User: A leucine on a helix of a cysteine hydrolase family protein from Listeria lies beneath two loops of a nanobody. How does the nanobody meet this target?

Target sequence: MANHALLVIDIQNDYFSGGRHPLEKPEAALSQSLREIDQALKKNEPVIIIQHIHAINGPFFRLGTLGAANHPLIEAVATKMGTIIYLTKSKRNSFVDTDLATILESRHIQTLTLCGMKSDWCITDTSLAALKKGYQVKVVKAACTSLSEDIHNQAIQNLAAHGVQIC

Starting nanobody: EVQLVESGGGLVQPGGSLRLSCAASGSISSFNVFAWYRQAPGKGRELVAGITSSGRTFYADSVKGRFTISRDNAKNTLYLQMNSLRPEDTAVYYCAFYKYDLSTYEVSEYWGQGTLVTVSS

A model of the two together, with the target as the first chain:
Amino acid sequence: MANHALLVIDIQNDYFSGGRHPLEKPEAALSQSLREIDQALKKNEPVIIIQHIHAINGPFFRLGTLGAANHPLIEAVATKMGTIIYLTKSKRNSFVDTDLATILESRHIQTLTLCGMKSDWCITDTSLAALKKGYQVKVVKAACTSLSEDIHNQAIQNLAAHGVQIC
Amino acid sequence: EVQLVESGGGLVQPGGSLRLSCAASGSISSFNVFAWYRQAPGKGRELVAGITSSGRTFYADSVKGRFTISRDNAKNTLYLQMNSLRPEDTAVYYCAFYKYDLSTYEVSEYWGQGTLVTVSS
């Protein structure tokens, strides 16, 4: 049984061209995130796809909009076997008001790999919370992005300074 | 390599129907997701509907129950049936096809040129 899980965070349509909050080179981060998903599935490791939902009056990821839906290629990830888990959250930290901790504990997960968006928001907050909970944390730099390369690089440096392994 | 051409747009009265087509120049069997987007004047492009290679569909709340996405692999064509049209459905409609190559880990997306739908009372 694998002691690793992959967290795929907030790869949602509002972060792409035509969305309400487009990011820097989101397609490159998507491509690398799909690579991580493929590799985790081949190892029979849990993949947890996390979706952020704001209230209907939020700035983006609004409840009930397609902007809040996962990117089409993330939606296309086959769920033929039970290794893919979907969660929704409303806070930057993916552990808040979700089943994430319970899912990880029940599967005896020791190491988390994170990919997705944004490097300085949900990736950062979830990574730091996971470290505090005792997980080993890896972040795949090329599979993450933010509003700019500078913001992304600063977030990665901050994560490394806190003990996150940058891959 | 694959070219996409939308057709079926036009002027229609509120409550009317249109069927959009997106014809591909070649086989669509390698694609993972097929989608319709729209862009109203002065607004960003928004996803309207999508269908996966396995046949799973998803829709924007604003069109759910009124629009139906489908595809015909033999004709390499994606469709959008639009019923009960409203003035707020007025937009240029685009199709987009996505594929993810497992051997190279490359994402490819292909876009049509768009077809105008005008719903005018």
């Amino acid at each position: 049984m694998a002691n690793h899980a992959l967290l795929v965070i907030d790869i949602q349509n509002d972060y792409f061209s035509g969305g309400r909050h487009p990011l820097e080179k989101p397609e490159a981060a998507l491509s690398q995130s799909l690579r991580e998903i493929d590799q985790a599935l081949k190892k029979n490791e849990p993949v947890i796809i996390i979706q952020h939902i704001h209230a209907i009056n939020g700035p983006f990821f609004r409840l009930g909009t397609l902007g809040a839906a996962n990117h089409p290629l993330i939606e296309a990830v086959a769920t033929k076997m039970g290794t893919i888990i979907y969660l929704t959250k409303s806070k930057r930290n993916s552990f808040v008001d979700t089943d994430l901790a319970t899912i990880l504990e029940s599967r005896h997960i020791q190491t988390l790999t994170l990919c997705g968006m944004k490097s300085d928001w949900c990736i950062t907050d979830t990574s730091l919370a996971a470290l505090k909970k005792g997980y080993q944390v890896k972040v795949v730099k090329a599979a993450c992005t933010s509003l700019s390369e500078d913001i992304h690089n600063q977030a990665i440096q901050n994560l490394a300074a806190h003990g996150v392994q940058i891959c | 390599e694959v070219q996409l051409v939308e057709s079926g747009g036009g002027l229609v009265q509120p409550g009317g129907s249109l069927r959009l087509s997106c014809a591909a120049s070649g086989s669509i069997s390698s694609f993972n997701v097929f989608a319709w987007y729209r862009q109203a004047p002065g607004k960003g492009r928004e996803l309207v509907a999508g269908i996966t290679s396995s046949g799973r569909t998803f829709y924007a709340d604003s069109v759910k129950g009124r629009f139906t996405i489908s595809r015909d692999n033999a004709k390499n064509t994606l469709y959008l049936q639009m019923n009960s049209l409203r003035p707020e459905d007025t937009a240029v409609y685009y199709c987009a096809f996505y594929k993810y190559d497992l051997s190279t880990y490359e994402v490819s997306e292909y876009w049509g040129q768009g077809t105008l739908v005008t719903v005018s009372s």

Expert: That leucine is target L73, touched by CDR1 and CDR3. CDR3 also reaches the target helix carrying S31, L34 and R35, CDR2 lies near target E75 and A76, and the framework meets target L66. Numbering is sequential along each chain and follows no antibody scheme. All structures and binding effects here are computed, and none has been tested by experiment. Each design adds a mutation to the incumbent, the best design so far.

User: What does E106L do? This CDR3 glutamate only grazes target S31.

Expert: It is predicted to impair binding. The mutant has no reliable pose, so contacts cannot explain the result. A mostly exposed position may suit a charged side chain better than a greasy one.

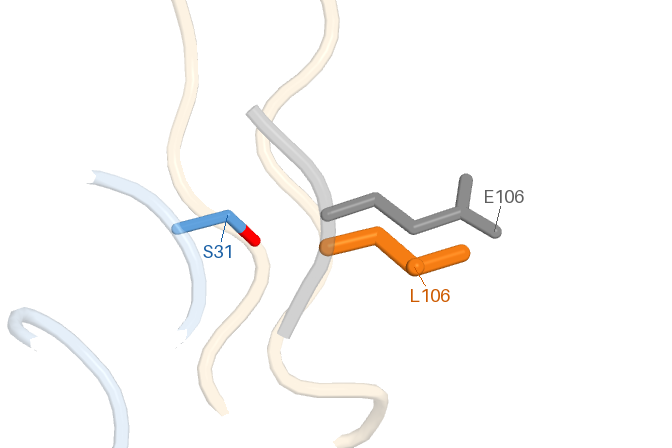
E106L near target S31, with the old side chain in gray, the new one in orange and target residues in blue. In every panel, a dashed line is a polar contact in that particular model; the discussion ignores those that don't recur across predictions.

User: In CDR1, V33 rests against target P72, L73 and A76. What about V33L?

Expert: Predicted binding is reduced, and the placement of the nanobody is uncertain. Leucine reaches farther than valine and may crowd this patch.

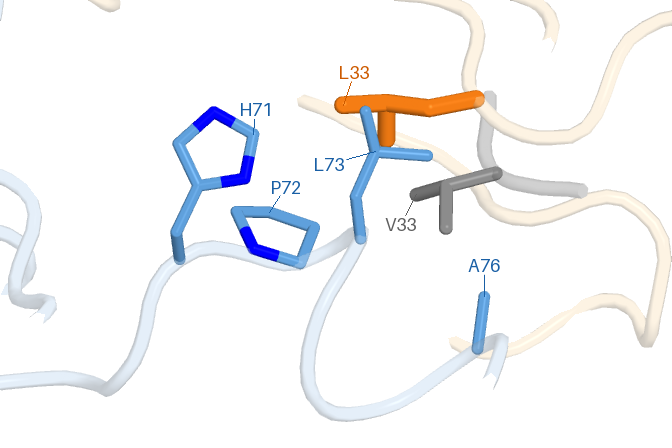
V33L with target H71, P72, L73 and A76.

User: And V33I, against the same residues?

Expert: The predicted effect is negative, again without a dependable pose. Isoleucine keeps valine's branching near the backbone and adds only one carbon, which suggests there is little spare room.

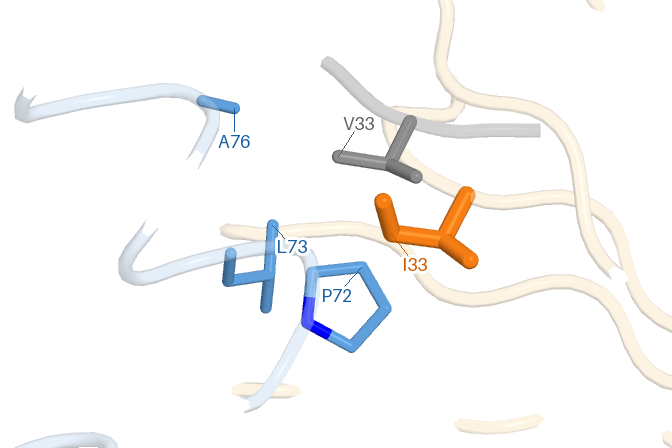
V33I beside target P72, L73 and A76.

User: E109 in CDR3 sits close to target E27, another negative charge. How does E109K fare?

Expert: It is predicted to impair binding, so the starting design remains the incumbent. Reversing the charge could in principle relieve repulsion, but no trustworthy pose emerges and the cause of the loss is unclear.

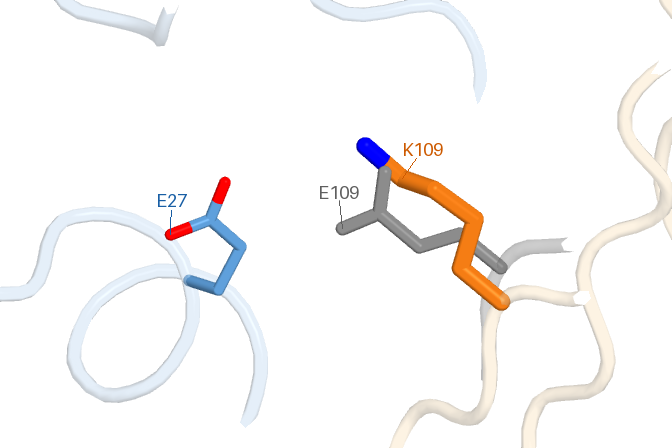
E109K and target E27.

User: Y100 in CDR3 lies against target L34 and hydrogen bonds to the backbone of target R35. What happens with Y100F?

Expert: Predicted binding is improved, and this design becomes the incumbent. The ring stays on target L34, while the hydrogen bond goes with the hydroxyl. Elsewhere, binder V33 loses target A76, and binder Y98 loses target H71 and P72. The largely nonpolar surroundings may favor a plain ring, since burying a hydroxyl can cost more than its hydrogen bond repays.

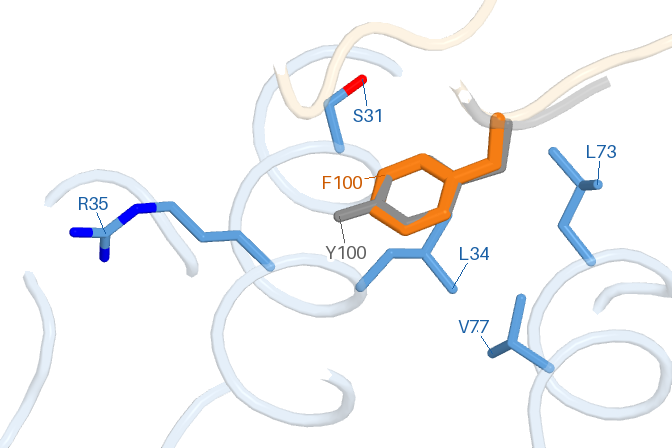
Y100F among target S31, L34, R35, L73 and V77.

User: That leaves Y98 in CDR3 touching target L73. What about Y98L?

Expert: The predicted effect is strongly positive, and Y98L joins Y100F in the incumbent. Leucine touches the same target L73, so no new partner explains the gain. A smaller aliphatic side chain plausibly fits against the target leucine more easily than a bulky ring does.

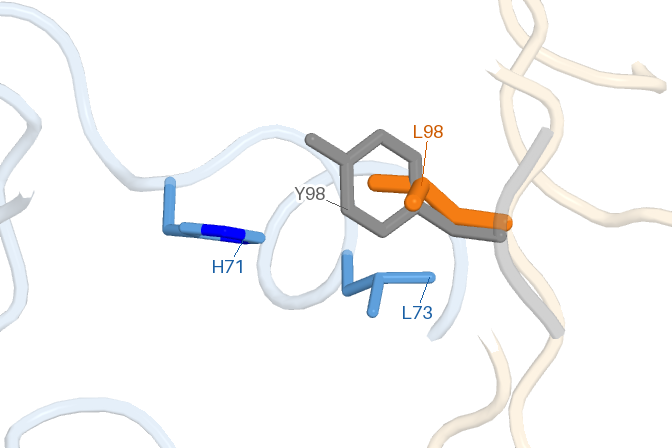
Y98L with target H71 and L73.

User: Binder V33 now contacts target P72 and L73. What does V33K do?

Expert: Predicted binding is sharply reduced, and the complex cannot be placed with confidence. Lysine would bring both length and charge to a nonpolar patch. Together with the leucine and isoleucine results, this points to a space suited to a small side chain.

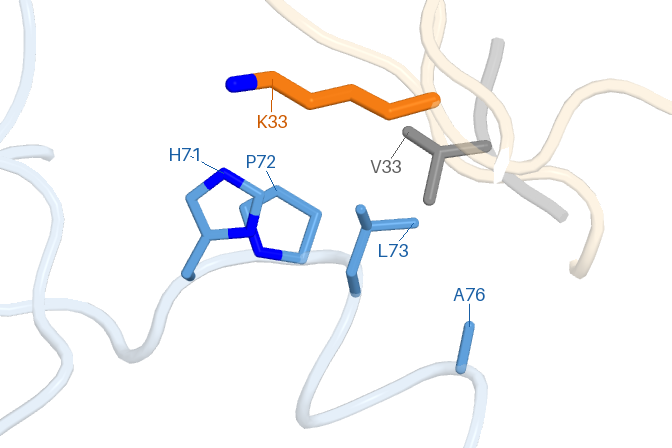
V33K near target H71, P72, L73 and A76.

User: Y59 in CDR2 just brushes target L66. How about Y59W?

Expert: Predicted binding is essentially unchanged, so the incumbent stays. Tryptophan is just as marginal to target L66, while neighboring binder F58 trades target E75 for P72. Position 59 seems too peripheral for a larger ring to matter.

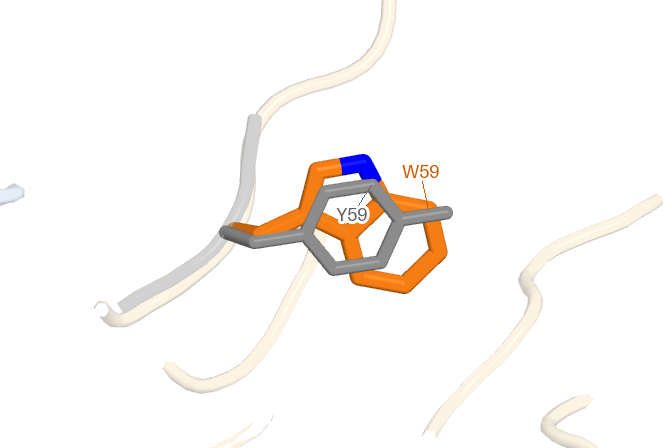
Y59W, with no target residue close enough to be drawn.

User: And S54A, where the CDR2 serine has only a glancing contact with target T79?

Expert: The predicted effect is neutral, and the mutation is not kept. Alanine has no consistent partner, while binder F58 gains target L66 and P72 and loses E75. The serine hydroxyl apparently contributes little.

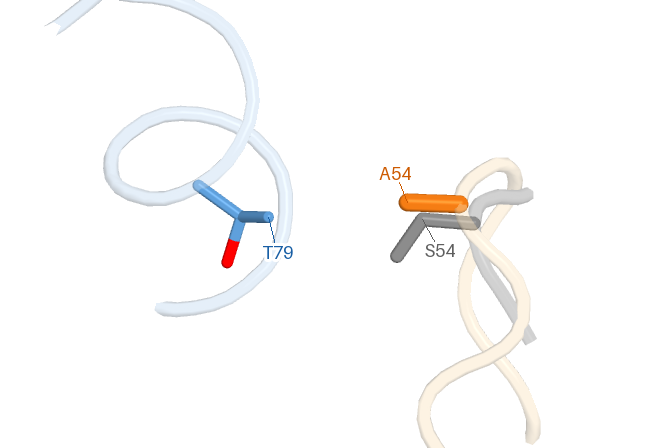
S54A beside target T79.

User: Binder F100 sits on target L34. What happens with F100M?

Expert: It is predicted to impair binding severely. Methionine still reaches target L34, and binder Y105 gains a backbone hydrogen bond to target S31, but binder A60 and L102 lose target L66 and D38, respectively. A flexible chain probably fills this space less well than a broad, rigid ring.

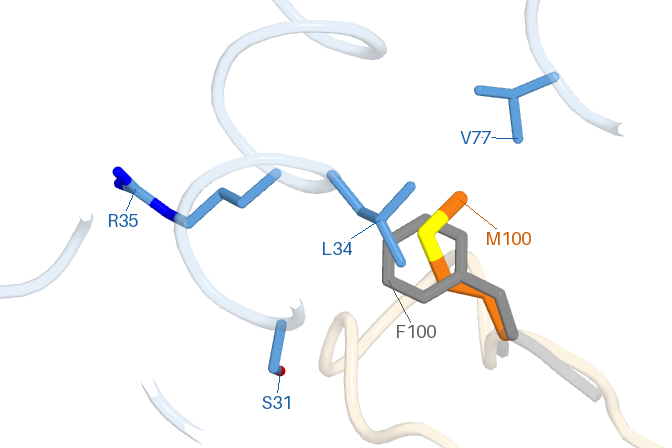
F100M with target S31, L34, R35 and V77.

User: S53 in CDR2 scarcely reaches target K80. What does S53D do?

Expert: Predicted binding is greatly improved, and the incumbent now carries S53D+Y98L+Y100F. Aspartate forms a salt bridge with target K80, the likely source of the gain, since a neutral serine cannot offset the lysine's charge. Other contacts shift too. Binder N32 gains target V77, binder F58 moves from target E75 to L66 and P72, and binder A60 and L102 lose target L66 and D38.

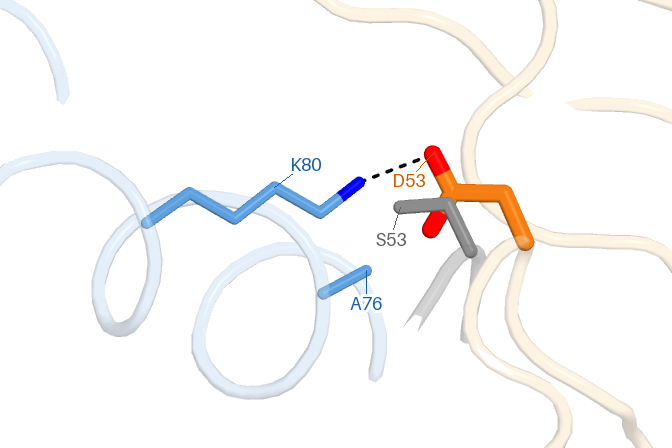
S53D with target A76 and K80.

User: In this incumbent, binder F100 nestles among target S31, L34, V77 and M81. How does F100W fare?

Expert: The predicted effect is negative. Tryptophan keeps those partners, adds target R35 and hydrogen bonds to the backbone of target S31. Binder V107 also gains a backbone hydrogen bond to that serine, but binder Y105 loses both its packing and its hydrogen bond with target D38. The larger ring may make its extra contacts at the expense of the loop's overall fit.

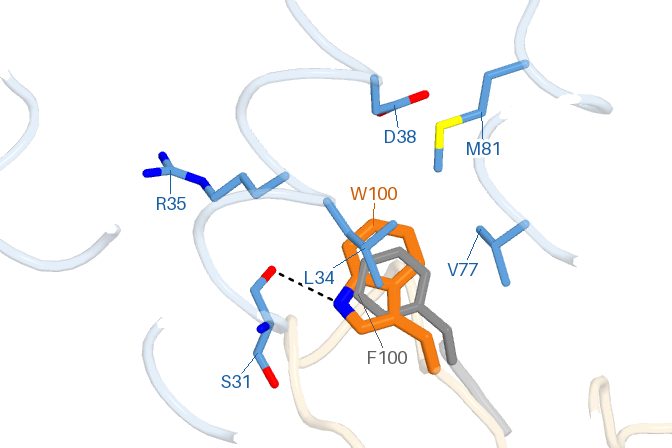
F100W among target S31, L34, R35, D38, V77 and M81.

User: N32 in CDR1 leans on target L73 and V77. What about N32V?

Expert: Predicted binding is reduced. Valine touches target A76 instead, and binder F100 loses target S31. Although valine is more hydrophobic, its short, branched shape may fail to reach where asparagine does.

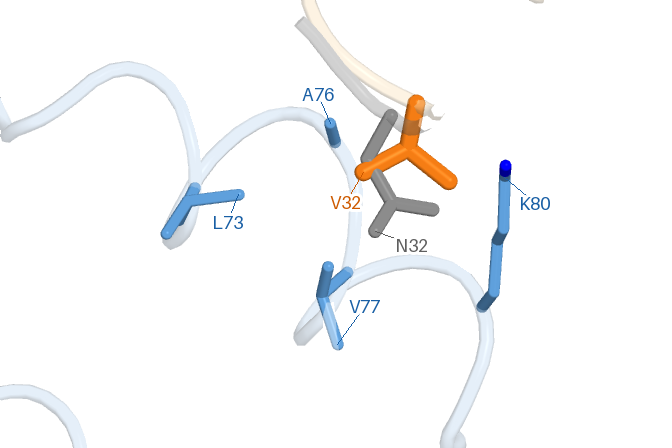
N32V near target L73, A76, V77 and K80.

User: R56 in CDR2 now only skims target E75. Does R56K matter?

Expert: It leaves predicted binding about the same, and arginine stays. Lysine keeps the positive charge but finds no stable contact, suggesting that the arginine's light touch adds little.

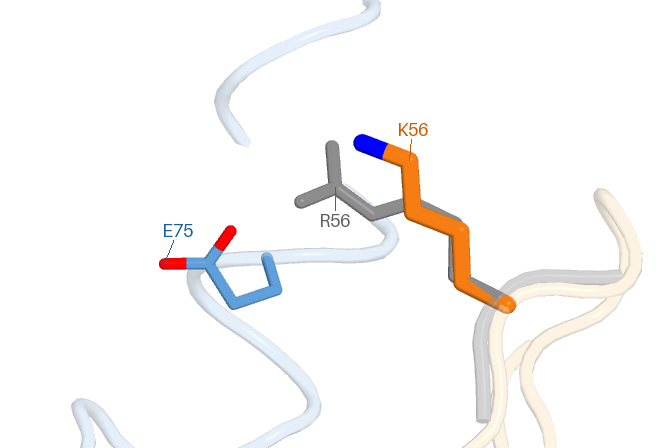
R56K and target E75.

User: Binder E109 is still near the like charge of target E27. What does E109K do in the present incumbent?

Expert: Here the predicted effect is neutral, and the mutation is not carried forward. Lysine makes only faint contact with target E27, with no salt bridge. The same mutation is predicted to impair binding in the starting design, so its effect seems to depend on the rest of the interface.

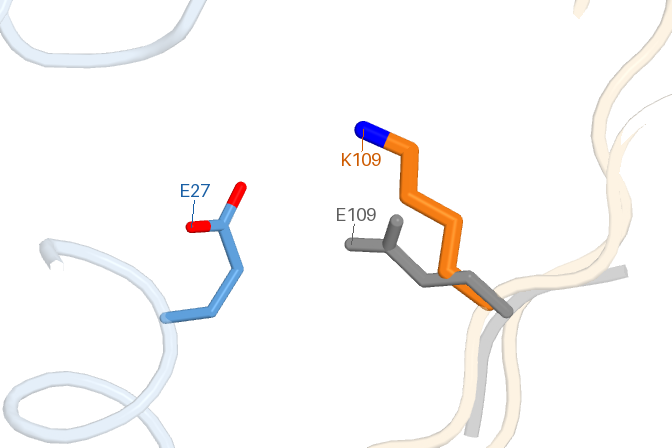
E109K beside target E27.

User: What about Y59F, at the binder tyrosine on the fringe of target L66?

Expert: Predicted binding is effectively unchanged, so tyrosine remains. Phenylalanine also hardly meets target L66. All three aromatic residues behave alike, as would be expected at the edge of an interface.

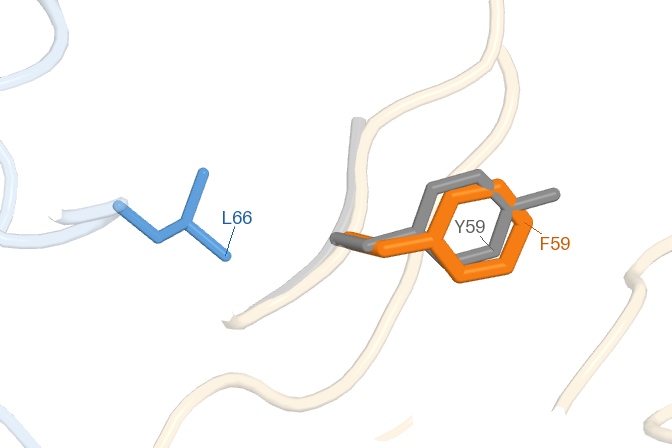
Y59F near target L66.

User: How does F100M fare now that the binder's ring contacts target S31, L34, V77 and M81?

Expert: The predicted effect is again strongly negative. Methionine retains only target L34, and binder N32 loses target V77. Binder S54 gains a hydrogen bond to target T79, binder Y105 a backbone hydrogen bond to target S31, and binder A60 a contact with target L66, but these do not compensate. Phenylalanine appears to bridge the two target helices in a way methionine does not.

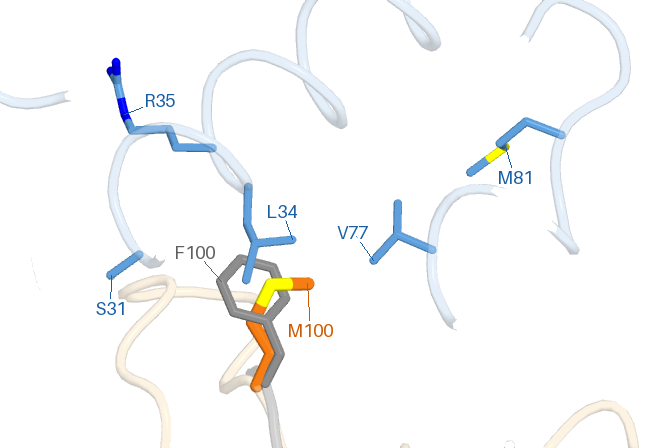
F100M among target S31, L34, R35, V77 and M81.

User: F31 in CDR1 has no lasting contact with the target. What does F31I do?

Expert: It is predicted to impair binding. Isoleucine settles against target A76, V77 and K80, and binder L102 regains target D38. However, binder N32 loses target L73 and V77, and binder F100 loses target S31. Drawing position 31 into the interface may rearrange CDR1 and displace more useful contacts.

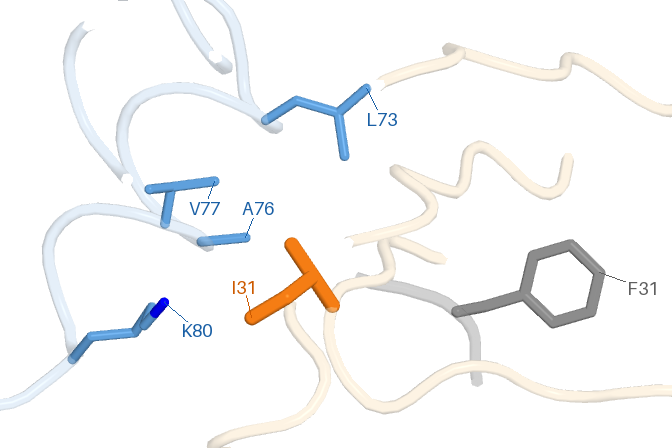
F31I, with the old binder laid onto the new pose, near target L73, A76, V77 and K80.

User: Which design is best overall?

Expert: It is S53D+Y98L+Y100F, whose predicted binding is greatly improved over the start and whose interface is modeled with confidence.

Final nanobody: EVQLVESGGGLVQPGGSLRLSCAASGSISSFNVFAWYRQAPGKGRELVAGITDSGRTFYADSVKGRFTISRDNAKNTLYLQMNSLRPEDTAVYYCAFLKFDLSTYEVSEYWGQGTLVTVSS

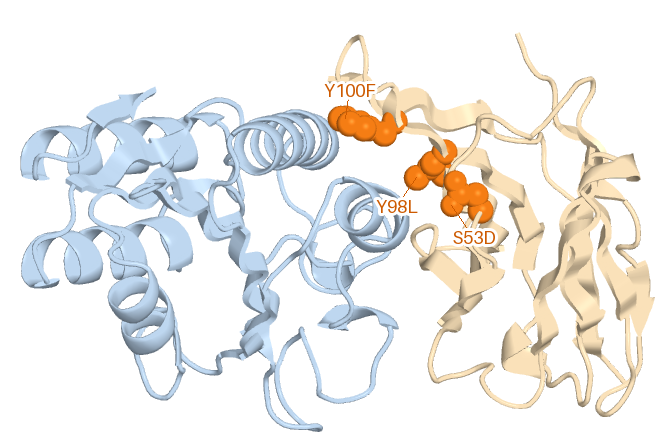
The whole final complex, with the target in pale blue, the binder in pale orange and the side chains that differ from the start as orange spheres.

User: What does this target want from a binder?

Expert: The predictions favor a closely fitted nonpolar center with a charge pair beside it. Binder position 100 does best with phenylalanine, spanning target L34, V77 and M81. Position 98 prefers leucine to tyrosine against target L73, and position 53 favors aspartate opposite target K80.

Around these, the models favor keeping binder V33 on target P72 and L73, binder N32 on target L73 and V77, and binder F31 despite its lack of a steady partner. Binder L47, T52, F58, Y105 and V107 also line the modeled interface, and binder R45 pairs backbone to backbone with target G18, though no mutation probes their preferences.

The predictions argue against larger side chains at binder position 33, leucine at 106, and tyrosine, tryptophan or especially methionine at 100. The substitutions at 54, 56 and 59 make little predicted difference, and lysine at 109 offers no gain. Throughout, they favor a side chain that fits its space over one that merely adds contacts or hydrophobic surface.